# Fitting an antibody to a VbhA antitoxin domain

This site on the antitoxin VbhA domain-containing protein from Microvirga posed a mixed chemical problem. Its helices offered hydrophobic side chains beside charged ones, while its loops carried lysines, arginines and a tryptophan. An antibody Fv had to cover the greasy surfaces without stranding their polar neighbours.

Target: MTYSRDTTAISEITGQAVNTWSEEWQHECEARAVLKMSKEERDRFFNGKKDADGKTIDRGVISIRGLKSAEQIRTTVERMQVARG

Starting Fv: VH: EVQLVQSGAEVKKPGASVKVSCKASGYTFTDYEMHWVRQAPGQGLEWIGGIDLEDDEEFYRRKFQGRVTMTADTSTSTVYMELSSLRSEDTAVYYCARGEEKSGPFDYWGQGTLVTVSS VL: DVQVTQSPSSLSASVGDRVTITCRSSESINLLSYRKGSSWYLHKPGKAPQLLIYEASKRFSGVPDRFSGSGSGTDFTLTISSLQPEDFATYYCQQAYLSNYTFGQGTKVEIK

In silico complex, binder last:
């Protein structure tokens, strides 16, 4: 079996090479996914969701990684929208 | 030394419930998550759910939601998993595993508890 | 739900061989490019699973340096540079993203 390692990709936002192991690339991948989400899906992604009894269905980005991480993703989404025109 | 010691093997009939315990020692119990993973005969590992002991918040794989309950007793540093409405396909070895951080790896595991569901 | 597939499902090897196991997430889950949620475990019958690699490439405490992890995007690999007798086991990758944990189906490494 041939192992293939791709450690660089081209940023959709800057047009420059980025390390695919970096937080920058992770945030771009997350931003691309967020842009495909509905408003309800985005809310669930960031804030999570509980059922009617208050039991956790999903934990969101804010709960798992904190508010700073969530803000970084939102900023990346905005940058990507601008880059796309 | 981190240790997770589970309760002994169980034999159950279909439709019954089982409650497996996992007693933790060697670390600050409430600083970590506890997760449950099972392995049916001839199958791979399957994550069931977990409990965040700091936030007292349970979360379950969708497949098990409604049939599983995870609880903790901080005075004895013990987590419990109860699985109800048992079926033959629930026959498996059940493991507890410690999560070092949210969305993190399972660094220490219990010895496993065999649960057999048969008529 | 995230689907995670390991390749190969089994392999036969000799002591001293270099072994590579690949873990791939489904194409429908673009969020699995997150290296911090990628882990590898070793499992022997009758024993508890053991963490080998976390964050795609970091060795857990006490894990020999013959074990290494790498990868990018949706593809992650575990490499054993020189297989030892104690390494014959089943290996599982795990992808964790937010509250979602998914194991691969396993790779059984058997003595040739």
């Amino acid at each position: 079996m041939t192992y293939s390692r791709d450690t660089t990709a081209i940023s959709e936002i800057t047009g420059q090479a980025v390390n695919t192991w970096s937080e920058e690339w992770q945030h771009e991948c997350e931003a691309r996914a967020v842009l495909k989400m509905s408003k309800e899906e985005r809310d669930r992604f960031f804030n999570g969701k509980k059922d009617a009894d208050g039991k956790t269905i999903d934990r969101g980005v804010i709960s798992i990684r904190g508010l700073k991480s969530a803000e970084q993703i939102r900023t990346t989404v905005e940058r990507m929208q601008v880059a796309r025109g | 030394e981190v240790q997770l010691v589970q309760s002994g093997a169980e034999v159950k009939k279909p439709g019954a419930s089982v409650k497996v315990s996992c007693k933790a020692s060697g670390y600050t119990f409430t600083d970590y998550e506890m997760h449950w993973v099972r392995q049916a005969p001839g199958q791979g590992l399957e994550w069931i759910g977990g409990i965040d002991l700091e936030d007292d918040e349970e979360f379950y794989r969708r497949k098990f939601q409604g049939r599983v309950t995870m609880t903790a007793d901080t005075s004895t540093s013990t987590v419990y998993m109860e699985l109800s409405s048992l079926r033959s396909e629930d026959t498996a070895v059940y493991y507890c595993a410690r999560g070092e951080e949210k969305s993190g790896p399972f660094d220490y595991w219990g010895q496993g508890t065999l649960v057999t569901v048969s008529s | 739900d995230v689907q995670v597939t390991q390749s190969p499902s089994s392999l036969s090897a000799s002591v001293g061989d270099r072994v590579t196991i690949t873990c791939r997430s489904s194409e429908s889950i673009n969020l699995l490019s997150y290296r911090k949620g990628s882990s590898w475990y070793l499992h022997k019958p009758g024993k508890a699973p053991q963490l080998l690699i976390y964050e795609a490439s970091k060795r857990f405490s006490g894990v020999p340096d013959r074990f290494s992890g790498s990868g990018s995007g949706t593809d992650f690999t575990l490499t054993i540079s020189s297989l030892q007798p104690e390494d014959f086991a089943t290996y599982y990758c795990q992808q964790a993203y937010l509250s979602n944990y998914t194991f691969g189906q396993g790779t059984k490494v058997e003595i040739k």

All structures and binding outcomes here came from computation, not experiment. Numbering ran sequentially along each chain, without an antibody numbering scheme. Each step mutated the incumbent, the best design so far.

## Step 1

Light-chain R35Y and L98F came first. R35 had packed against target W21 and hydrogen-bonded to its backbone, while L98 had nestled against target F45, V61 and I64.

Due to these mutations, the predicted interaction was severely undermined, and the starting design stayed. No reliable pose emerged, so crowding by the larger phenylalanine was only a possibility.

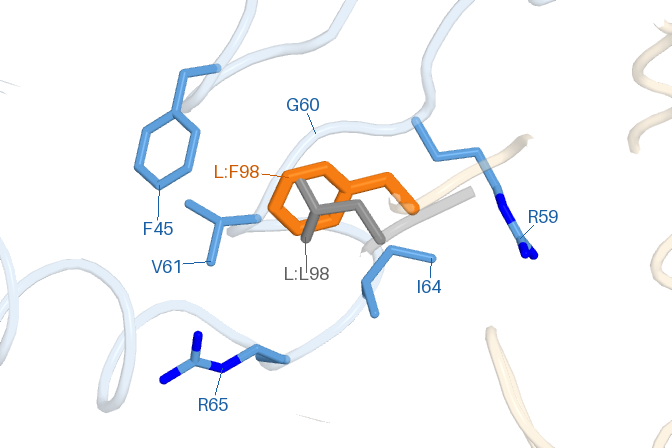
Light-chain L98F near target F45, V61 and I64, with the old side chain gray, the new one orange and target residues blue. In every panel, a dashed line is a polar contact in that particular model; the discussion ignores those that don't recur across predictions.

## Step 2

Heavy-chain K102I and S103V altered CDR-H3. K102 had hydrogen-bonded to the target's S63 backbone and leaned on its I64, which S103 only grazed.

The outcome was a strongly destabilized model complex, and the pair was dropped. Its pose was uncertain, but isoleucine's side chain could not donate a hydrogen bond, a plausible cost.

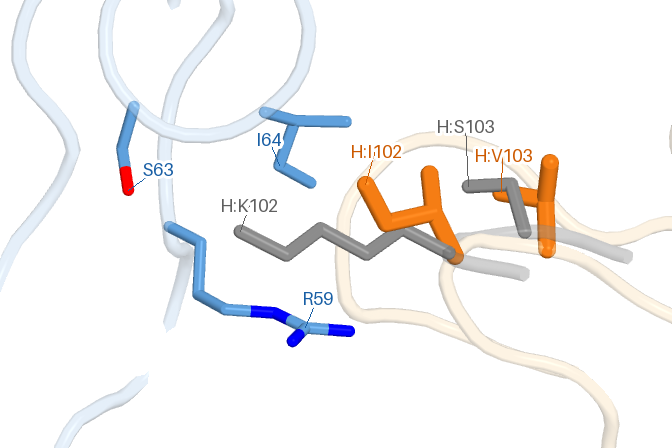
Heavy-chain K102I and S103V beside target R59, S63 and I64.

## Step 3

The light chain received N30S, L32F, A56L and F60A. Of the old residues, only A56 in CDR-L2 had held a steady contact, with target W21.

These mutations seemed favorable to predicted binding, and the variant became the incumbent. Light-chain F32 now lay against target Q26 and C29, while light-chain L56 and S33 met target W21. Some neighbouring contacts went, but larger hydrophobic side chains probably covered the site better. No single mutation could be credited.

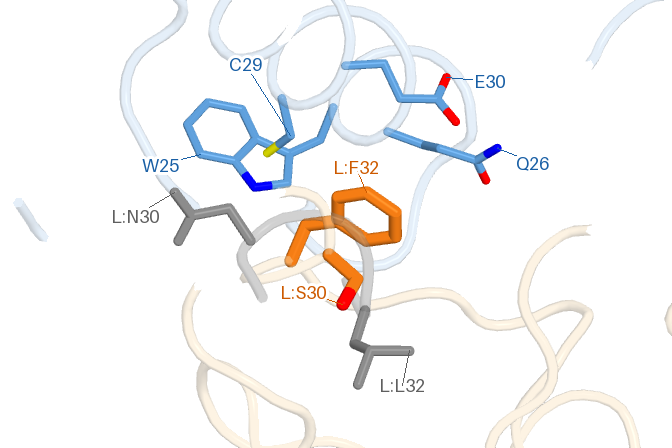
Light-chain L32F and N30S near target W25, Q26, C29 and E30, with the old binder laid onto the new pose.

## Step 4

Light-chain F32Y and L98F enlarged two side chains. F32 had touched target Q26 and C29, and L98 the target's F45, V61 and I64.

The variant's predicted binding fell far below the incumbent's, with no dependable pose. L98F had now featured in two failures, hinting at limited room there, though it was never tested alone.

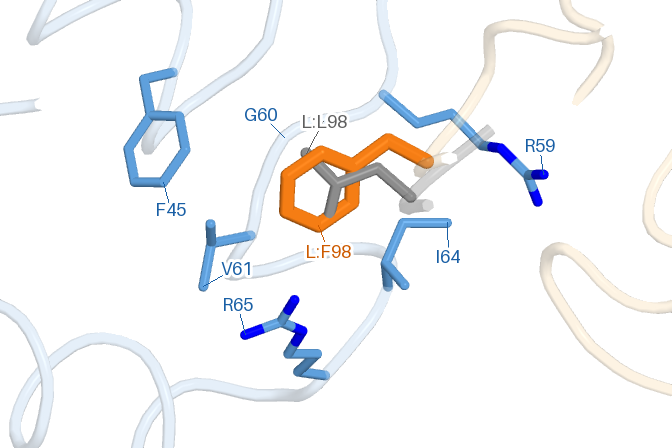
Light-chain L98F among target F45, V61, I64 and R65.

## Step 5

Heavy-chain D55N and E58G removed two acids from CDR-H2. D55 had lacked a lasting contact, and E58 had only brushed target T56.

With this pair, the modelled interaction weakened, and the incumbent stood. Heavy-chain T69 gained a hydrogen bond to target K55, but heavy-chain E57 stopped packing against target R59. Less negative charge near a basic target loop may have mattered.

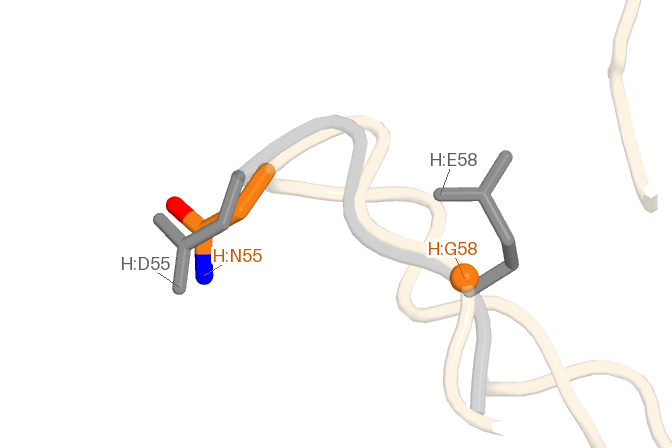
Heavy-chain E58G and D55N, with no target residue close enough to draw.

## Step 6

Heavy-chain S103D accompanied light-chain K36R. S103 had skimmed target I64, and K36 by then had no regular partner.

The computed outcome was a more stable complex, and both mutations were carried forward. Heavy-chain D103 rested against target I64, light-chain R36 just reached target I64 and R65, and heavy-chain E57 gained a salt bridge to target R59. Closer packing and better charge pairing probably outweighed the contacts lost elsewhere.

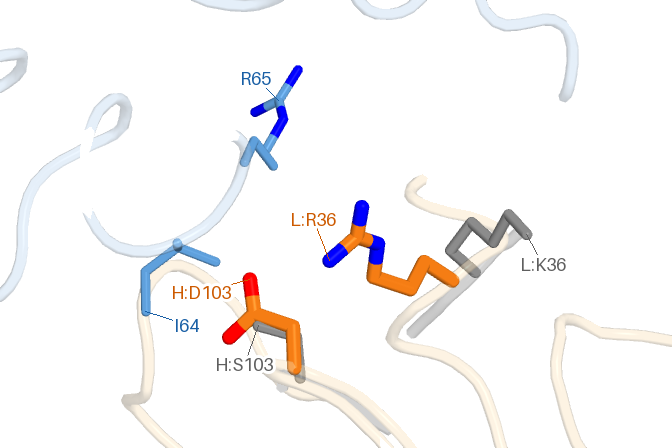
Heavy-chain S103D and light-chain K36R beside target I64 and R65.

## Step 7

Heavy-chain E57D and D103G joined light-chain Y34R and L56A. E57 had formed salt bridges with target K50 and R59 and hydrogen-bonded to target T56. D103, Y34 and L56 had touched target I64, Q26 and W21, respectively.

In the incumbent, this set appeared highly unfavorable to predicted binding and was discarded. The pose shifted: heavy-chain D57 kept target K50 and T56 but lost R59, heavy-chain G103 made only glancing contact, and light-chain R34 found no steady partner. Shortened side chains plausibly contributed.

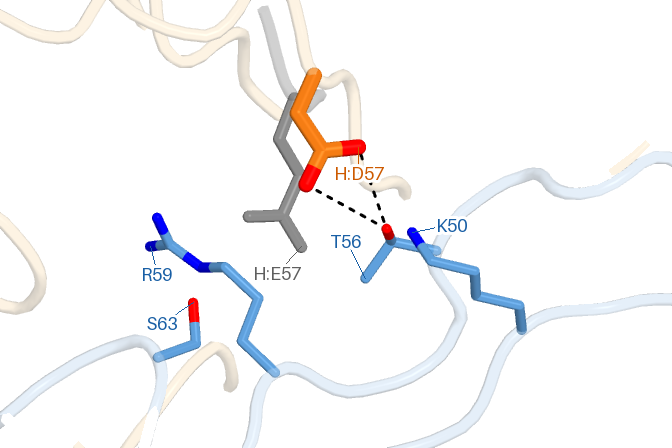
Heavy-chain E57D with target K50, T56, R59 and S63.

## Step 8

Light-chain R35K and Y97W followed. R35 had bonded to the target's W21 backbone, while Y97 had hydrogen-bonded to target E30 and packed against target F45.

In modelled binding, the variant greatly underperformed the incumbent. Light-chain K35 preserved the backbone bond, and W97 still met target F45 but no longer bonded to E30. Losing the tyrosine hydroxyl was a likely cost, although the bridge from heavy-chain E57 to target R59 also vanished.

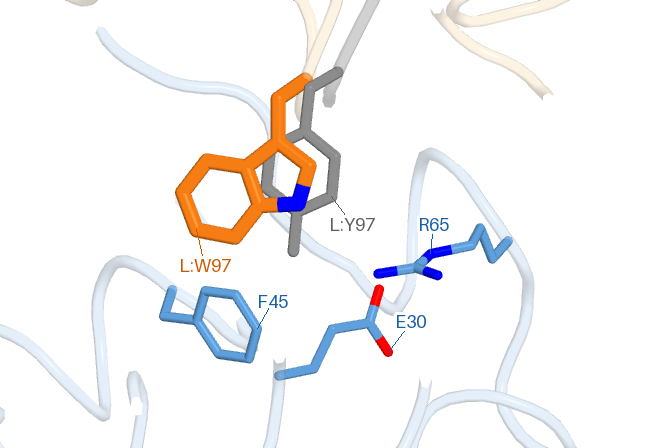
Light-chain Y97W near target E30, F45 and R65.

## Step 9

Heavy-chain E33Y and D103W exchanged acids for aromatics. E33 had paired with target R59, and D103 had lain against target I64.

Owing to these mutations, the predicted interaction was badly undermined, and neither was kept. With no trustworthy pose, a lost salt bridge and excess bulk remained conjectures.

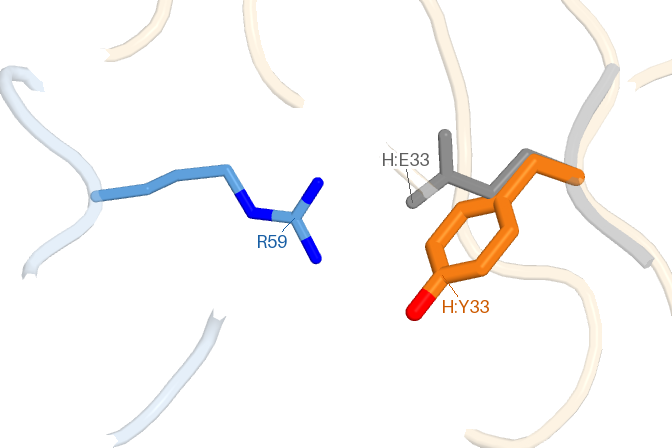
Heavy-chain E33Y beside target R59, with the variant laid onto the earlier design's pose.

## Step 10

Heavy-chain E57D was combined with light-chain F32Y, L98I and S99I. E57 had engaged target K50, T56 and R59; F32, target Q26 and C29; and L98, target F45, V61 and I64. S99 had hydrogen-bonded to target R59.

The result was a large predicted destabilization, leaving the incumbent in place. No pose was convincing, but disturbing the polar partners of target R59 may have hurt.

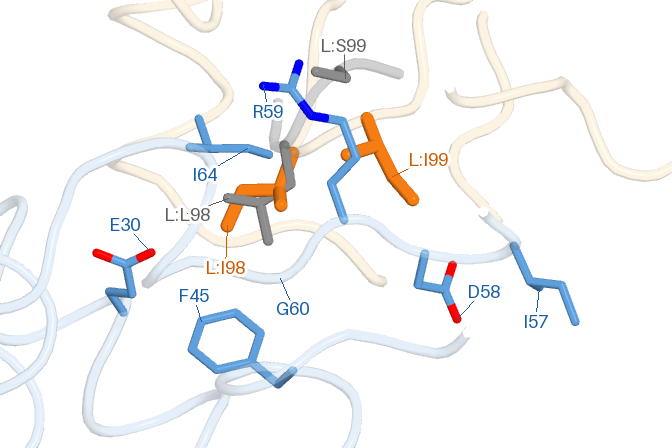
Light-chain L98I and S99I near target F45, R59 and I64.

## Step 11

Heavy-chain K102E and D103L came with light-chain R36K and L56A. K102 had bonded to the target's S63 backbone and, like D103, covered target I64. R36 had grazed target I64 and R65, and L56 had contacted target W21.

The combination looked very unfavorable to computed binding and was set aside. Although the charge reversal removed a positive charge near target R59, no settled pose was available to explain the result.

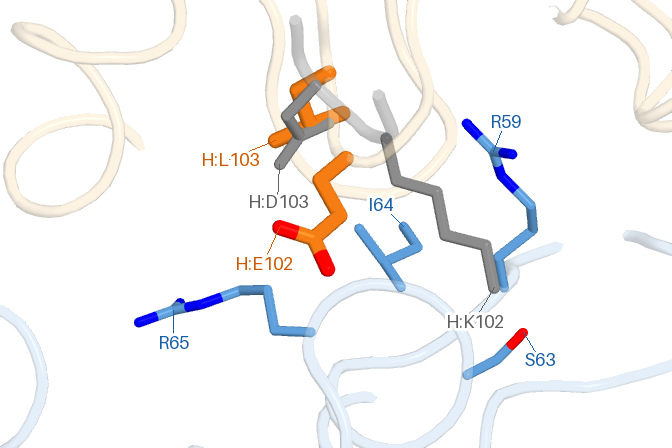
Heavy-chain K102E and D103L with target R59, S63, I64 and R65.

## Step 12

Light-chain L56A and A60F restored two starting residues. L56 had pressed against target W21, whereas A60 had no consistent contact.

The variant's predicted binding trailed the incumbent's. Light-chain A56 made no steady contact, and light-chain S38 also let go of target W21, though light-chain R35 regained its packing there. Since F60 found no partner, losing the leucine seemed the likelier cause.

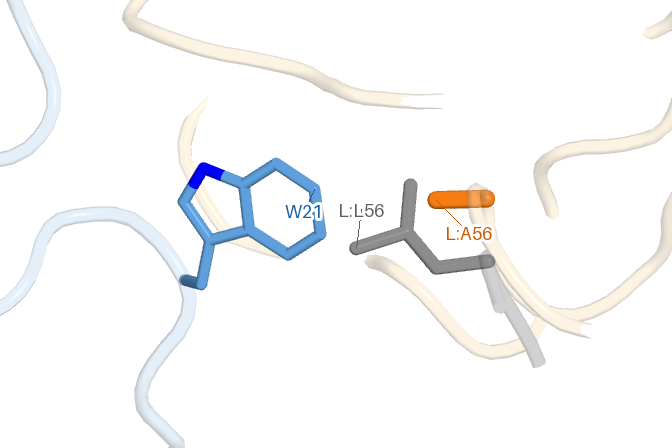
Light-chain L56A beside target W21.

## Step 13

Heavy-chain E58Y was paired with light-chain S38M. E58 had lightly touched target T56, and S38 had sat against target W21.

Due to this pair, the modelled interaction was much weaker, and the incumbent remained. Heavy-chain Y58 made a backbone hydrogen bond to target T56, and light-chain M38 still met target W21. However, light-chain S33 lost its packing on that tryptophan, and light-chain F32 left target Q26, suggesting a disturbed CDR-L1. The contacts did not explain so large a drop.

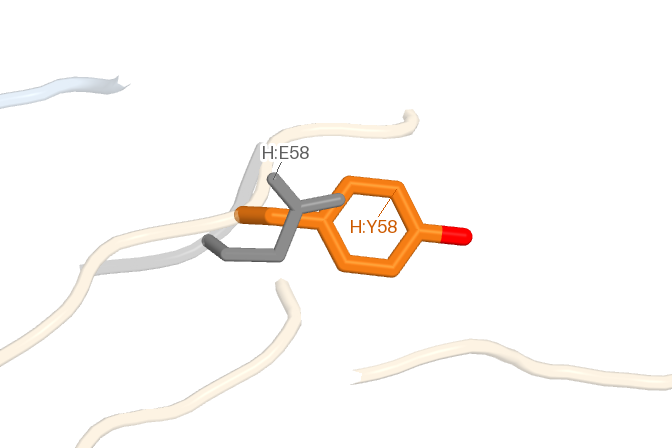
Heavy-chain E58Y, with no target residue near enough to show.

## Step 14

Heavy-chain D56G and light-chain I29P changed CDR-H2 and CDR-L1 at positions without stable target contacts.

The predicted outcome was a stabilized complex, which became the incumbent. Heavy-chain G56 still had no steady partner, light-chain P29 merely brushed target C29, and light-chain F32 lost target Q26 and C29. These contacts did not account for the gain; glycine's flexibility or proline's rigidity might have favored a better loop shape.

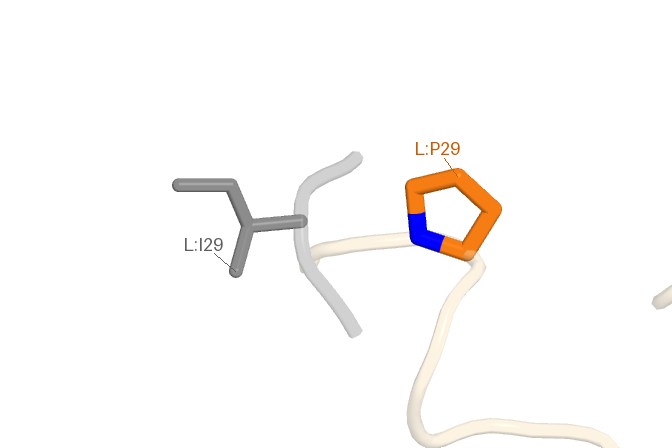
Light-chain I29P, with the old binder laid onto the new pose and no target residue close enough to draw.

## Step 15

Light-chain S33H and Y97L replaced two hydroxyl-bearing residues. S33 had bonded to the target's T20 backbone and touched its W21, while Y97 had engaged target E30 and F45.

These mutations seemed strongly unfavorable to predicted binding and were not kept. Light-chain H33 switched to target W25, light-chain L97 scarcely reached target R65, and light-chain framework hydrogen bonds to target R5, D6 and T20 disappeared. As in step 8, losing the tyrosine probably contributed.

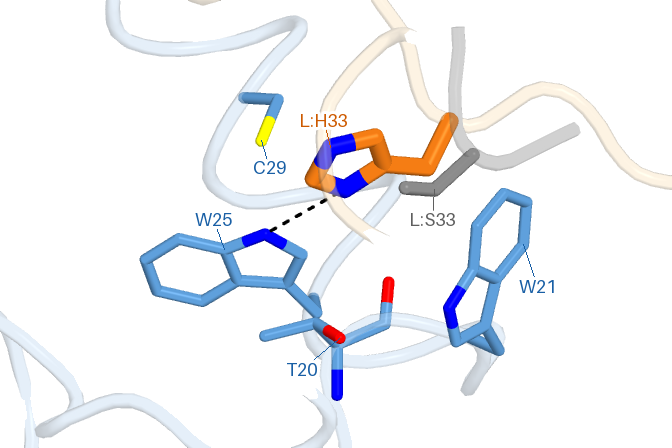
Light-chain S33H among target T20, W21, W25 and C29.

## What the target asked of a binder

The best design came from step 14, with predicted binding far better than the start's. It carried heavy-chain D56G and S103D, and light-chain I29P, N30S, L32F, K36R, A56L and F60A.

Final Fv: VH: EVQLVQSGAEVKKPGASVKVSCKASGYTFTDYEMHWVRQAPGQGLEWIGGIDLEDGEEFYRRKFQGRVTMTADTSTSTVYMELSSLRSEDTAVYYCARGEEKDGPFDYWGQGTLVTVSS VL: DVQVTQSPSSLSASVGDRVTITCRSSESPSLFSYRRGSSWYLHKPGKAPQLLIYELSKRASGVPDRFSGSGSGTDFTLTISSLQPEDFATYYCQQAYLSNYTFGQGTKVEIK

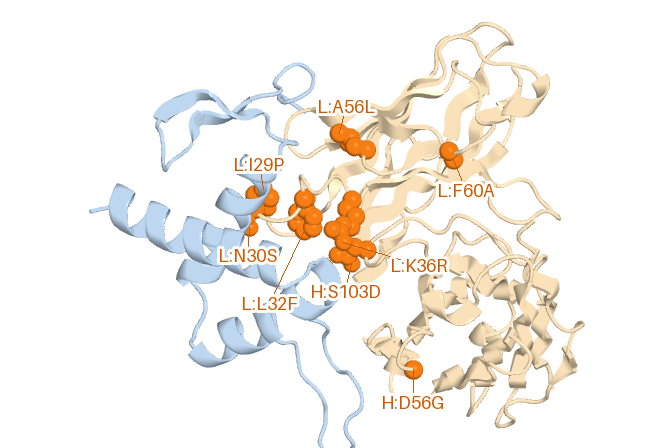
The final complex, with the target pale blue, the binder pale orange and side chains that differ from the start as orange spheres.

Because mutations always came in groups, individual preferences remained inferences. The predictions favored acids facing the target's basic loop: heavy-chain E33, D52 and E57 around target R59, with E57 also reaching target K50 and heavy-chain E58 pairing with target K55.

On the helices, they favored light-chain Y97, offering a hydroxyl to target E30 and a ring to target F45, and light-chain L98 against target F45, V61 and I64. Heavy-chain K102 and D103 flanked that isoleucine. Target W21 was best accommodated by light-chain L56 and the small serines S33 and S38, with hydrogen bonds from the framework backbone.

The predictions argued against combinations that removed or shortened the acids contacting the target, replaced light-chain Y97 or L98, enlarged those serines, or put hydrophobic bulk at heavy-chain positions 102 and 103.